# An antibody Fv against an Rha family regulator

The surface that this binder covered on its target, an Rha family transcriptional regulator from Acetobacter, was made of helices and adjoining loops, with hydrophobic side chains lying beside charged ones. All complexes here were modeled, and every binding outcome was predicted from them rather than measured.

Target sequence: MSVACSIIDGLGGTRPAAKQFGLPPSTVQSWKKSGFIPVTRILLVEKITGIPREELRPDLFSRTTQETQG

Starting binder: VH: EVQLVESGGGLVQPGGSLRLSCAASGFKFKILTVHWVRQAPGKGLEWVAKIYVVIDRAYYADSVKGRFTISADTSKNTAYLQMNSLRAEDTAVYYCSRQGLGALRQALDYWGQGTLVTVSS VL: DIQMTQSPSSLSASVGDRVTITCRASQDTGSDLAWYQQKPGKAPKLLIYSDDTLQSGVPSRFSGSRSGTDFTLTISSLQPEDFATYYCQQEGPSGRWTFGQGTKVEIK

Co-folded model of the target and the binder:
Amino acid sequence: MSVACSIIDGLGGTRPAAKQFGLPPSTVQSWKKSGFIPVTRILLVEKITGIPREELRPDLFSRTTQETQG
Amino acid sequence: EVQLVESGGGLVQPGGSLRLSCAASGFKFKILTVHWVRQAPGKGLEWVAKIYVVIDRAYYADSVKGRFTISADTSKNTAYLQMNSLRAEDTAVYYCSRQGLGALRQALDYWGQGTLVTVSS
Amino acid sequence: DIQMTQSPSSLSASVGDRVTITCRASQDTGSDLAWYQQKPGKAPKLLIYSDDTLQSGVPSRFSGSRSGTDFTLTISSLQPEDFATYYCQQEGPSGRWTFGQGTKVEIK
């Protein structure tokens, strides 16, 4: 199961997830079908679910390296 | 009613193992992000681990990495902390807690009452 | 990872005093900061999230603020029930969370 599918199902399915995101159900259903959350929606999904962008789209975001002191 | 209840604490010898449970009720467990936070007697809070349950992804403090494993069983609405190779410095009250959503996504808004783990010869 | 340094480690104050606790992050990661209150023998309780937003049920005498990597918790008029230890917390860039070492507030 894709990360997109897991998140949408965890929020109670397409209609409840769409309500949480403030988006049309058809938009959210397309994420479930494609298996991806679009890059333009990653920050919204991170804010609503608490799941960081590096886990939502690991193909687009690498794990944060520790910043150097200073 | 929203609750987190820890169990499984007790006395164990150094080098031993123990599994803690965190039973959740009143939450949609599948989307829950569960944390373990510990507090040694007379000391401050120390973050231990978290799991994003819906995607089965875990993170650990350096002090426990390789010895502790956080996991979840969605059918039982329960998260676990498997503690192996226990040391005296692991002696603490262990709290489970929930990471919030939305504006609360970087805070722990619900806490259990804790379970005591004592590691002693 | 972030290191969170609280000051002071402890303080004593009278009922009605203004109390300020500070927390400094070792780096600015853009993370929100949370404050927790813990009374002896009890689990911690979320007090403030998003640097300055009061959790539901928290009295308005509590406030938070941010200046760069310096964060403050203020109790405008200390009450007897505010005897507790206070912790700040952030999420670091590795996804690991860090608490400050705590500040014990004692009522005279």
């Amino acid at each position: 199961m894709s990360v997109a599918c897991s998140i949408i199902d965890g929020l109670g399915g397409t209609r409840p997830a769409a309500k949480q995101f403030g988006l049309p159900p058809s938009t959210v259903q397309s994420w479930k079908k494609s298996g991806f959350i679009p890059v333009t929606r990653i920050l919204l999904v991170e804010k609503i679910t608490g799941i960081p962008r590096e886990e939502l789209r690991p193909d687009l975001f690498s794990r944060t390296t520790q910043e150097t002191q200073g | 009613e929203v609750q987190l209840v820890e169990s499984g604490g007790g006395l164990v010898q150094p080098g031993g193992s123990l599994r803690l449970s965190c039973a959740a009720s009143g939450f949609k467990f599948k989307i829950l992000t569960v944390h373990w936070v510990r507090q040694a007697p007379g000391k401050g809070l120390e973050w231990v681990a978290k799991i994003y349950v819906v995607i089965d992804r875990a993170y650990y403090a350096d002090s426990v990495k390789g010895r502790f494993t956080i996991s979840a069983d969605t059918s039982k609405n329960t998260a676990y902390l498997q503690m192996n190779s226990l040391r005296a410095e692991d002696t603490a009250v262990y709290y489970c807690s929930r990471q919030g959503l939305g504006a609360l996504r970087q805070a722990l808004d619900y806490w259990g009452q804790g379970t005591l783990v004592t590691v002693s010869s | 990872d972030i290191q969170m340094t609280q000051s002071p480690s402890s303080l004593s104050a009278s009922v009605g005093d203004r109390v300020t606790i500070t927390c400094r992050a070792s780096q600015d990661t853009g993370s929100d900061l949370a404050w927790y209150q813990q009374k002896p023998g009890k689990a911690p309780k979320l007090l403030i999230y998003s640097d300055d937003t009061l959790q539901s049920g928290v009295p308005s005498r509590f406030s938070g603020s941010r200046s760069g990597t310096d964060f403050t918790l203020t109790i405008s008029s200390l009450q007897p029930e505010d005897f507790a230890t206070y912790y700040c917390q952030q999420e670091g860039p590795s996804g690991r969370w860090t608490f400050g070492q705590g500040t014990k507030v004692e009522i005279k």

Binder residues are marked HC (heavy chain) or LC (light chain), and unmarked residues belong to the target. Numbering is sequential along each chain and follows no antibody scheme. Each candidate was built on the running best and compared with it.

## The CDR3 loops

Once LC G95R was introduced, the predicted interaction with the target strengthened. LC Gly95, in CDR-L3, had made no lasting contact. The arginine lay against Pro52 and formed salt bridges with Glu46 and Glu54, which probably outweighed repulsion from nearby Arg53. The binder also shifted: HC Leu32 met Gly10, Leu11 and Thr49, while HC Ile31 left Leu11 and hydrogen bonds to Lys47 and Arg63 were lost. This candidate became the running best.

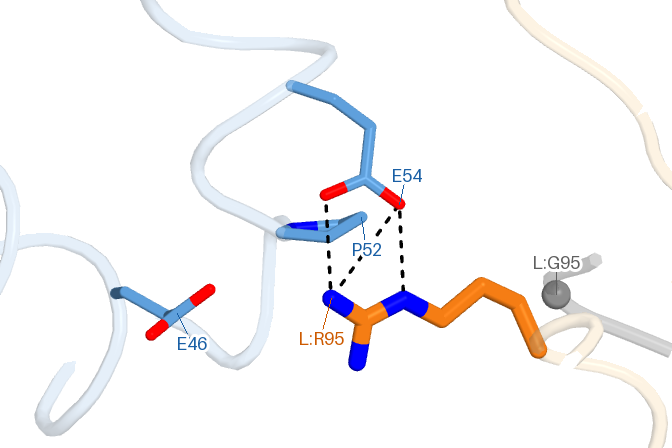
LC G95R is shown with the old side chain in gray, the new one in orange, and target residues Glu46, Pro52 and Glu54 in blue. Here and below, any dashes link polar atoms that lie close in one sampled model; the discussion ignores those that don't recur across predictions.

According to the prediction, HC L101M made the binder better at holding the target. In CDR-H3, the leucine had rested on Thr49, whereas methionine reached Leu11, Gln20 and Ile48. Its flexible, unbranched chain may have fitted more easily between these helical residues. HC Arg57 and HC Tyr59 also picked up Thr68, and the swap was kept.

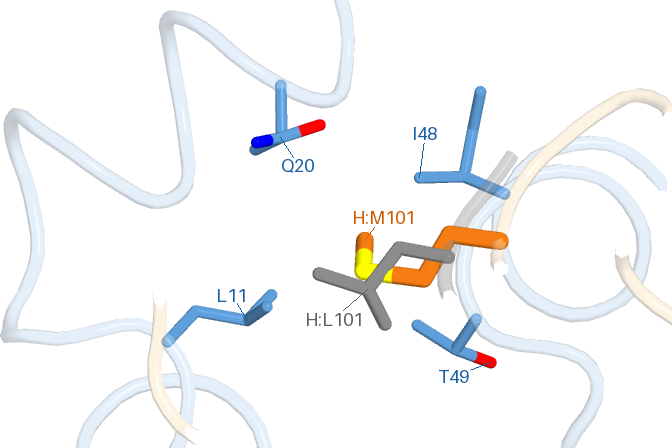
HC L101M is shown with Leu11, Gln20, Ile48 and Thr49.

The bottom line on HC R105Y was that predicted binding stayed about the same. Tyrosine covered Lys47 and Gly50 as the CDR-H3 arginine had, suggesting that a positive charge was dispensable here. LC Arg95 regained a salt bridge to Glu46 that came and went between models. The running best stood.

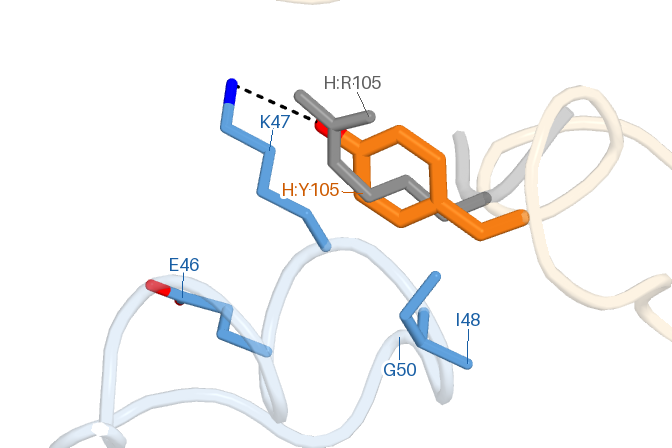
HC R105Y is shown with Glu46, Lys47, Ile48 and Gly50.

## CDR-H1 and CDR-H2

Here is what HC L32F + HC V54P did to the binder: the pair lowered its predicted affinity. In CDR-H1, phenylalanine lost the leucine's hold on Gly10, Leu11 and Thr49. In CDR-H2, valine had pressed against Ile7, but proline only grazed Ser6 and Ile51. HC Ile31 gained contacts with Ile7, Gly10 and Leu11, apparently too little compensation. Either the ring's bulk or proline's rigid backbone could have been responsible, and both swaps were dropped.

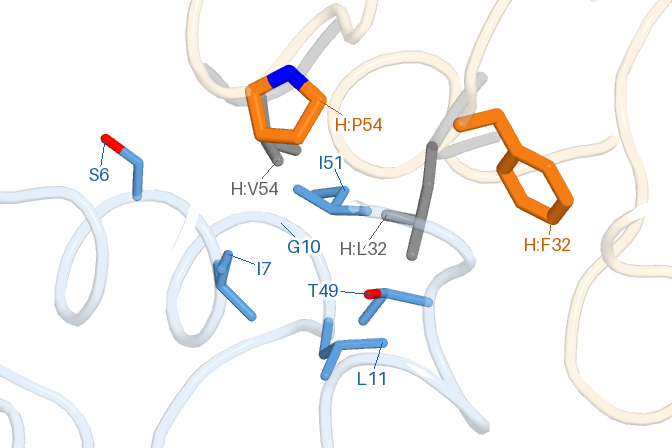
HC L32F + HC V54P is shown with Ser6, Ile7, Gly10, Leu11, Thr49 and Ile51.

The binder was next altered by HC I55W, and its predicted grip loosened greatly. The CDR-H2 isoleucine had leaned on Glu55. The tryptophan variant could not be placed reliably, so its contacts were unknown, though the large indole may have lacked room. It was discarded.

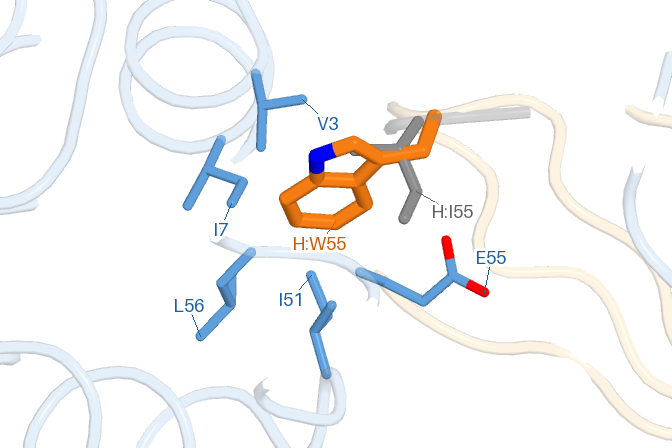
HC I55W is laid onto the earlier design's pose, beside Val3, Ile7, Ile51, Glu55 and Leu56.

## The surfaces around Pro52, Gln20 and Lys47

With HC F29L + LC R95Y in place, the modeled interaction weakened sharply. HC Phe29, in CDR-H1, had only brushed Gln20, and leucine found no stable partner. LC Tyr95 kept Pro52 but replaced the salt bridge to Glu54 with packing and a hydrogen bond. Heavy-chain contacts with Thr49 and Thr68 also disappeared. The lost charge pairing was a plausible cause, but neither swap was tested alone, and neither was kept.

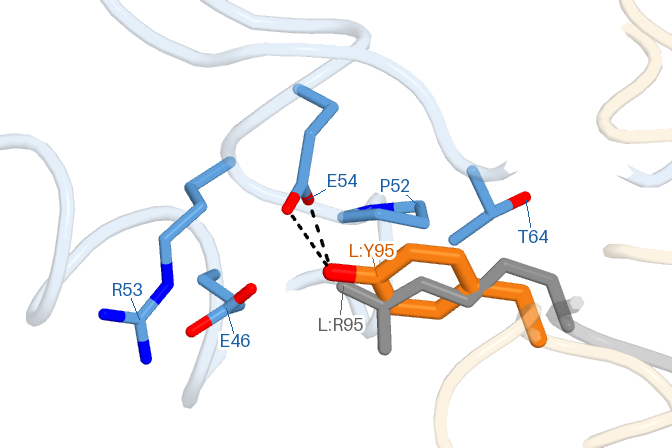
LC R95Y is shown with Glu46, Pro52, Arg53, Glu54 and Thr64.

By the prediction, HC F29Y left the binder about as good at holding the target. Tyrosine skimmed Gln20 just as phenylalanine had, so the added hydroxyl seemed to offer little. The Thr68 contacts vanished without evident cost, and the running best was unchanged.

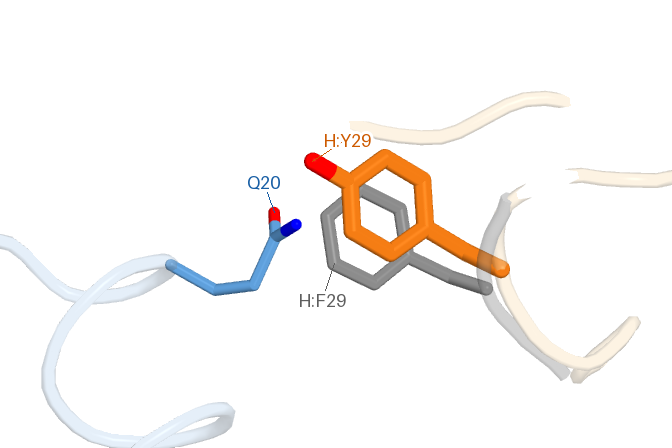
HC F29Y is shown beside Gln20.

For HC R105D, the bottom line was much poorer predicted binding. Aspartate stayed against Gly50 and even formed a salt bridge with Lys47, against which arginine had simply rested. HC Lys30 lost Gly10, however, and HC Arg57 lost Thr68. The short side chain may have covered too little surface, or brought negative charge too near Glu46. The swap was rejected despite its new salt bridge.

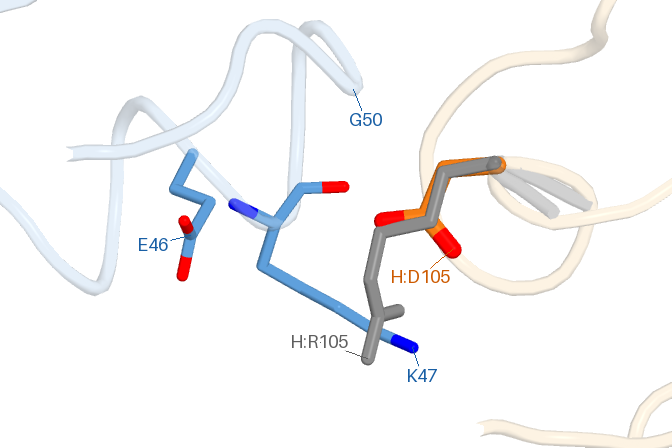
HC R105D is shown with Glu46, Lys47 and Gly50.

What HC M101F did was lower the computed affinity. Phenylalanine retained Leu11 but gave up methionine's contacts with Gln20 and Ile48, perhaps because a rigid ring could not follow the same path. HC Arg105 gained a hydrogen bond to the Lys47 backbone, which evidently did not make up the difference. Methionine stayed.

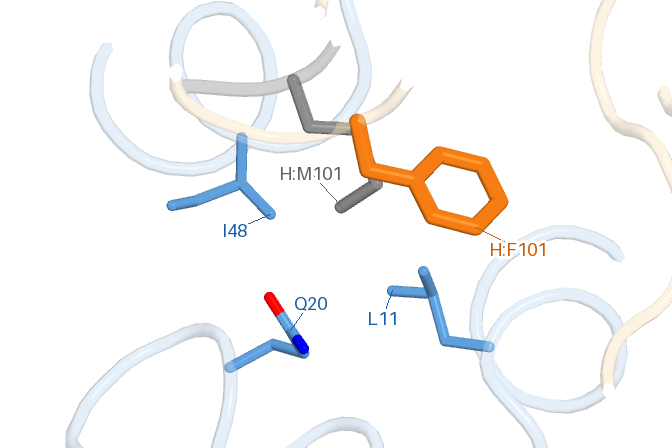
HC M101F is shown with Leu11, Gln20 and Ile48.

Altering the binder by LC R95E left its expected grip far looser. Glutamate still touched Pro52, but the salt bridge to Glu54 was gone. An acid facing Glu46 and Glu54 was probably repelled, which supported the idea that arginine's charge mattered here. The running best kept LC Arg95.

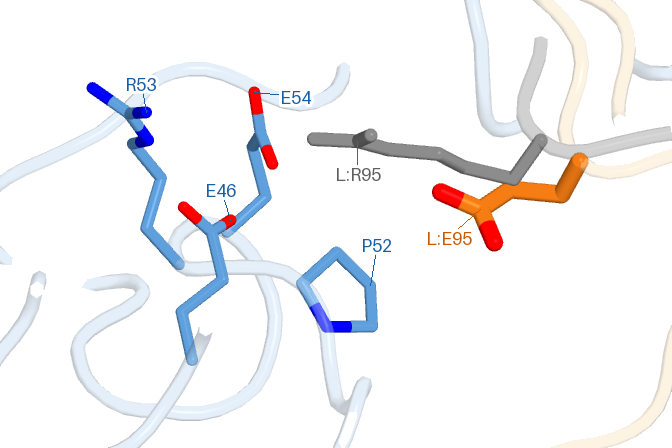
LC R95E is shown with Glu46, Pro52, Arg53 and Glu54.

## CDR-H2 around Glu55

Once HC I55L + HC Y59R went in, the predicted interaction grew stronger. Leucine kept isoleucine's contact with Glu55 and also reached Val3. At HC position 59, tyrosine's hydrogen bond to Glu55 and contact with Thr68 gave way to an arginine salt bridge with Glu55. HC Tyr52 settled against that glutamate too. Better hydrophobic fit, charge pairing or both could have explained the gain, and the two swaps entered the running best together.

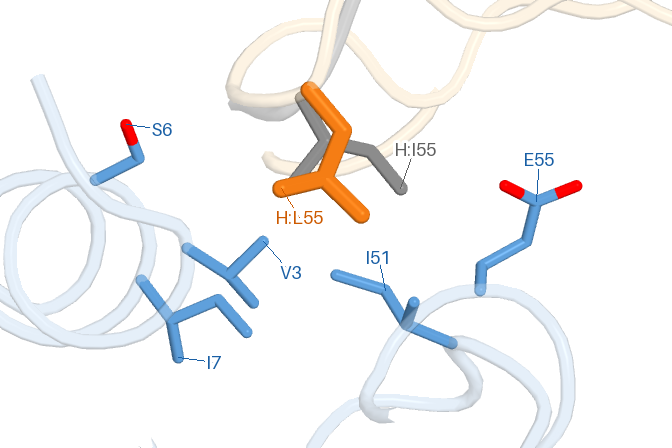
HC I55L is shown with Val3, Ser6, Ile7, Ile51 and Glu55.

According to the prediction, HC R57K made the binder no better or worse at holding the target. Arginine had formed a salt bridge with Glu55 while lying against the positively charged Arg63, and lysine merely touched Glu55. Losing an attraction and a repulsion together may have roughly canceled out. The swap was not carried forward.

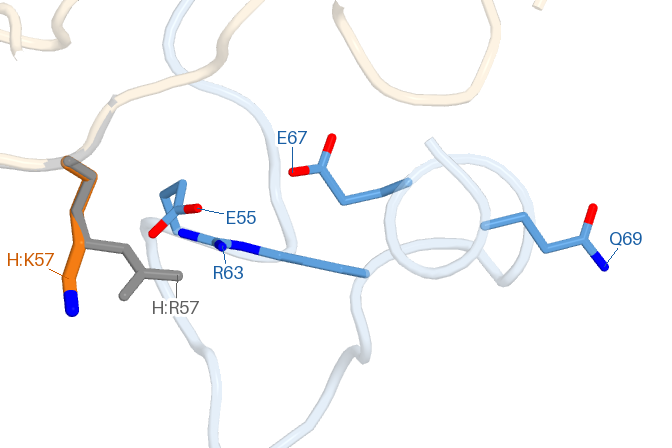
HC R57K is shown with Glu55, Arg63, Glu67 and Gln69.

## Heavy-chain packing along the helices

The verdict on HC R105K was poorer predicted binding. Lysine preserved the charge and the packing against Lys47 and Gly50, so the contacts did not explain the decline. Since tyrosine was tolerated and aspartate was not, the site may have preferred a long side chain with a broad, flat end. Arginine remained.

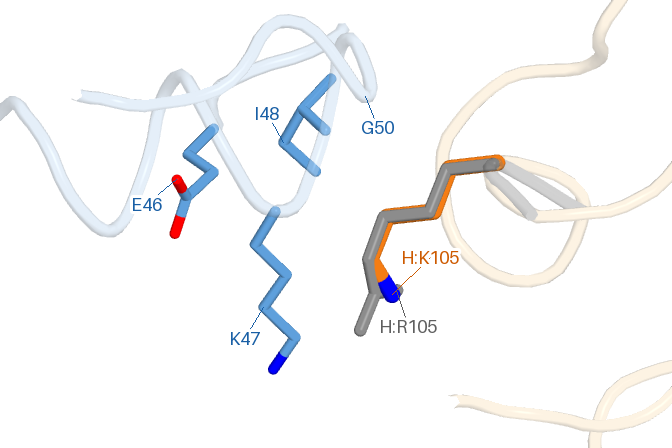
HC R105K is shown with Glu46, Lys47, Ile48 and Gly50.

The effect of HC F29N was to leave computed affinity essentially unchanged. In this running best, HC Phe29 lay against Leu11. Asparagine only grazed Leu11 and Gln20, and HC Met101 slipped off Gln20. Tolerance of a small polar residue suggested that the ring contributed little. The running best stayed as it was.

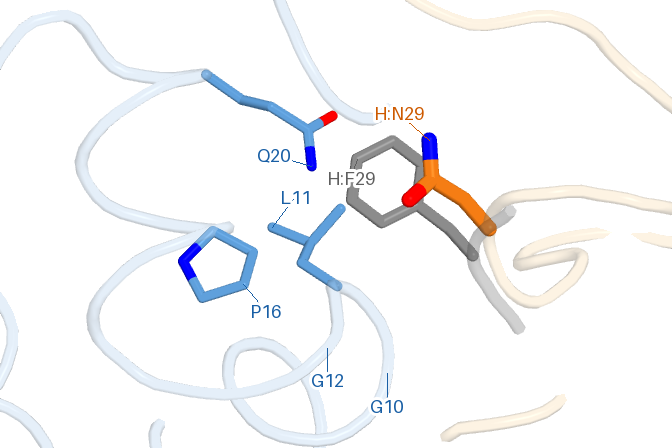
HC F29N is shown with Gly10, Leu11, Gly12, Pro16 and Gln20.

The binder was altered by HC V54D, which loosened its modeled grip. Valine had sat against Ser6 and Ile7, while aspartate held only Ser6. HC Leu55 also lost Glu55, and HC Met101 lost Gln20. A carboxylate is costly to strip of water and was probably a poor partner for hydrophobic Ile7. The swap was dropped.

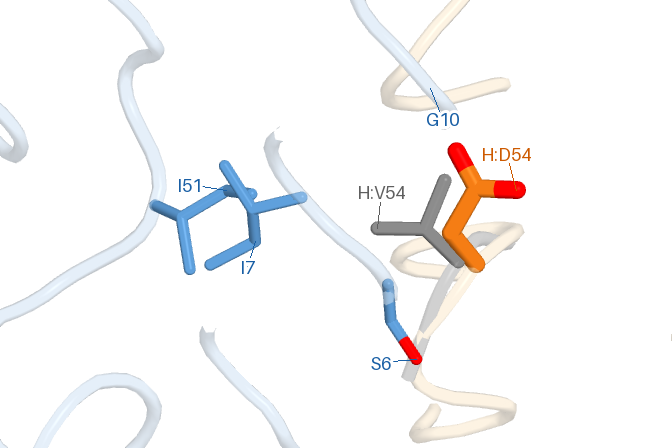
HC V54D is shown with Ser6, Ile7, Gly10 and Ile51.

## The whole interface

The best design overall carried LC G95R + HC L101M + HC I55L + HC Y59R. It was predicted to bind far better than the starting binder, and its interface was modeled with confidence.

Final binder: VH: EVQLVESGGGLVQPGGSLRLSCAASGFKFKILTVHWVRQAPGKGLEWVAKIYVVLDRARYADSVKGRFTISADTSKNTAYLQMNSLRAEDTAVYYCSRQGMGALRQALDYWGQGTLVTVSS VL: DIQMTQSPSSLSASVGDRVTITCRASQDTGSDLAWYQQKPGKAPKLLIYSDDTLQSGVPSRFSGSRSGTDFTLTISSLQPEDFATYYCQQEGPSRRWTFGQGTKVEIK

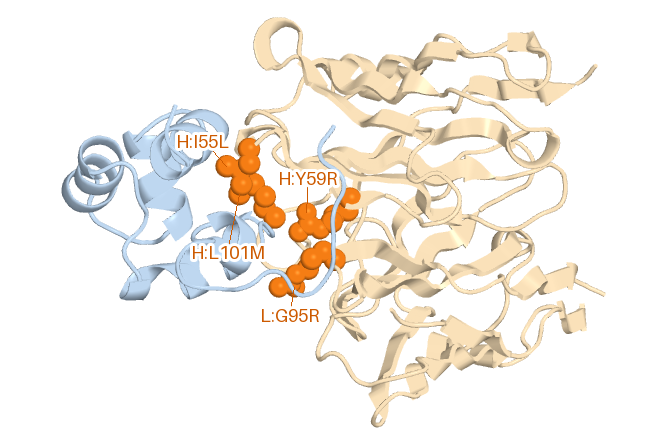
The final complex is shown with the target in pale blue, the binder in pale orange, and side chains that differ from the start as orange spheres.

The predictions favored positive side chains facing the target's glutamates: LC Arg95 at Glu46 and Glu54, and HC Arg59 at Glu55, although the latter was tested only alongside HC Leu55. Nearby, HC position 57 accepted arginine or lysine.

Along the helices, they favored medium-sized, nonaromatic hydrophobic residues: HC Met101 among Leu11, Gln20 and Ile48, HC Val54 on Ile7, HC Leu55 by Val3 and, less certainly, HC Leu32 on Gly10 and Thr49. HC Tyr52 covered Ile51 and Pro52 but was never varied. HC position 105 did best with arginine or tyrosine, while HC position 29 was fairly permissive.

The models argued against acids at LC position 95 and HC positions 54 and 105, and against HC Trp55, HC Phe101 and HC Lys105. On this surface, they favored complementary charge where the side chain's shape also suited the site.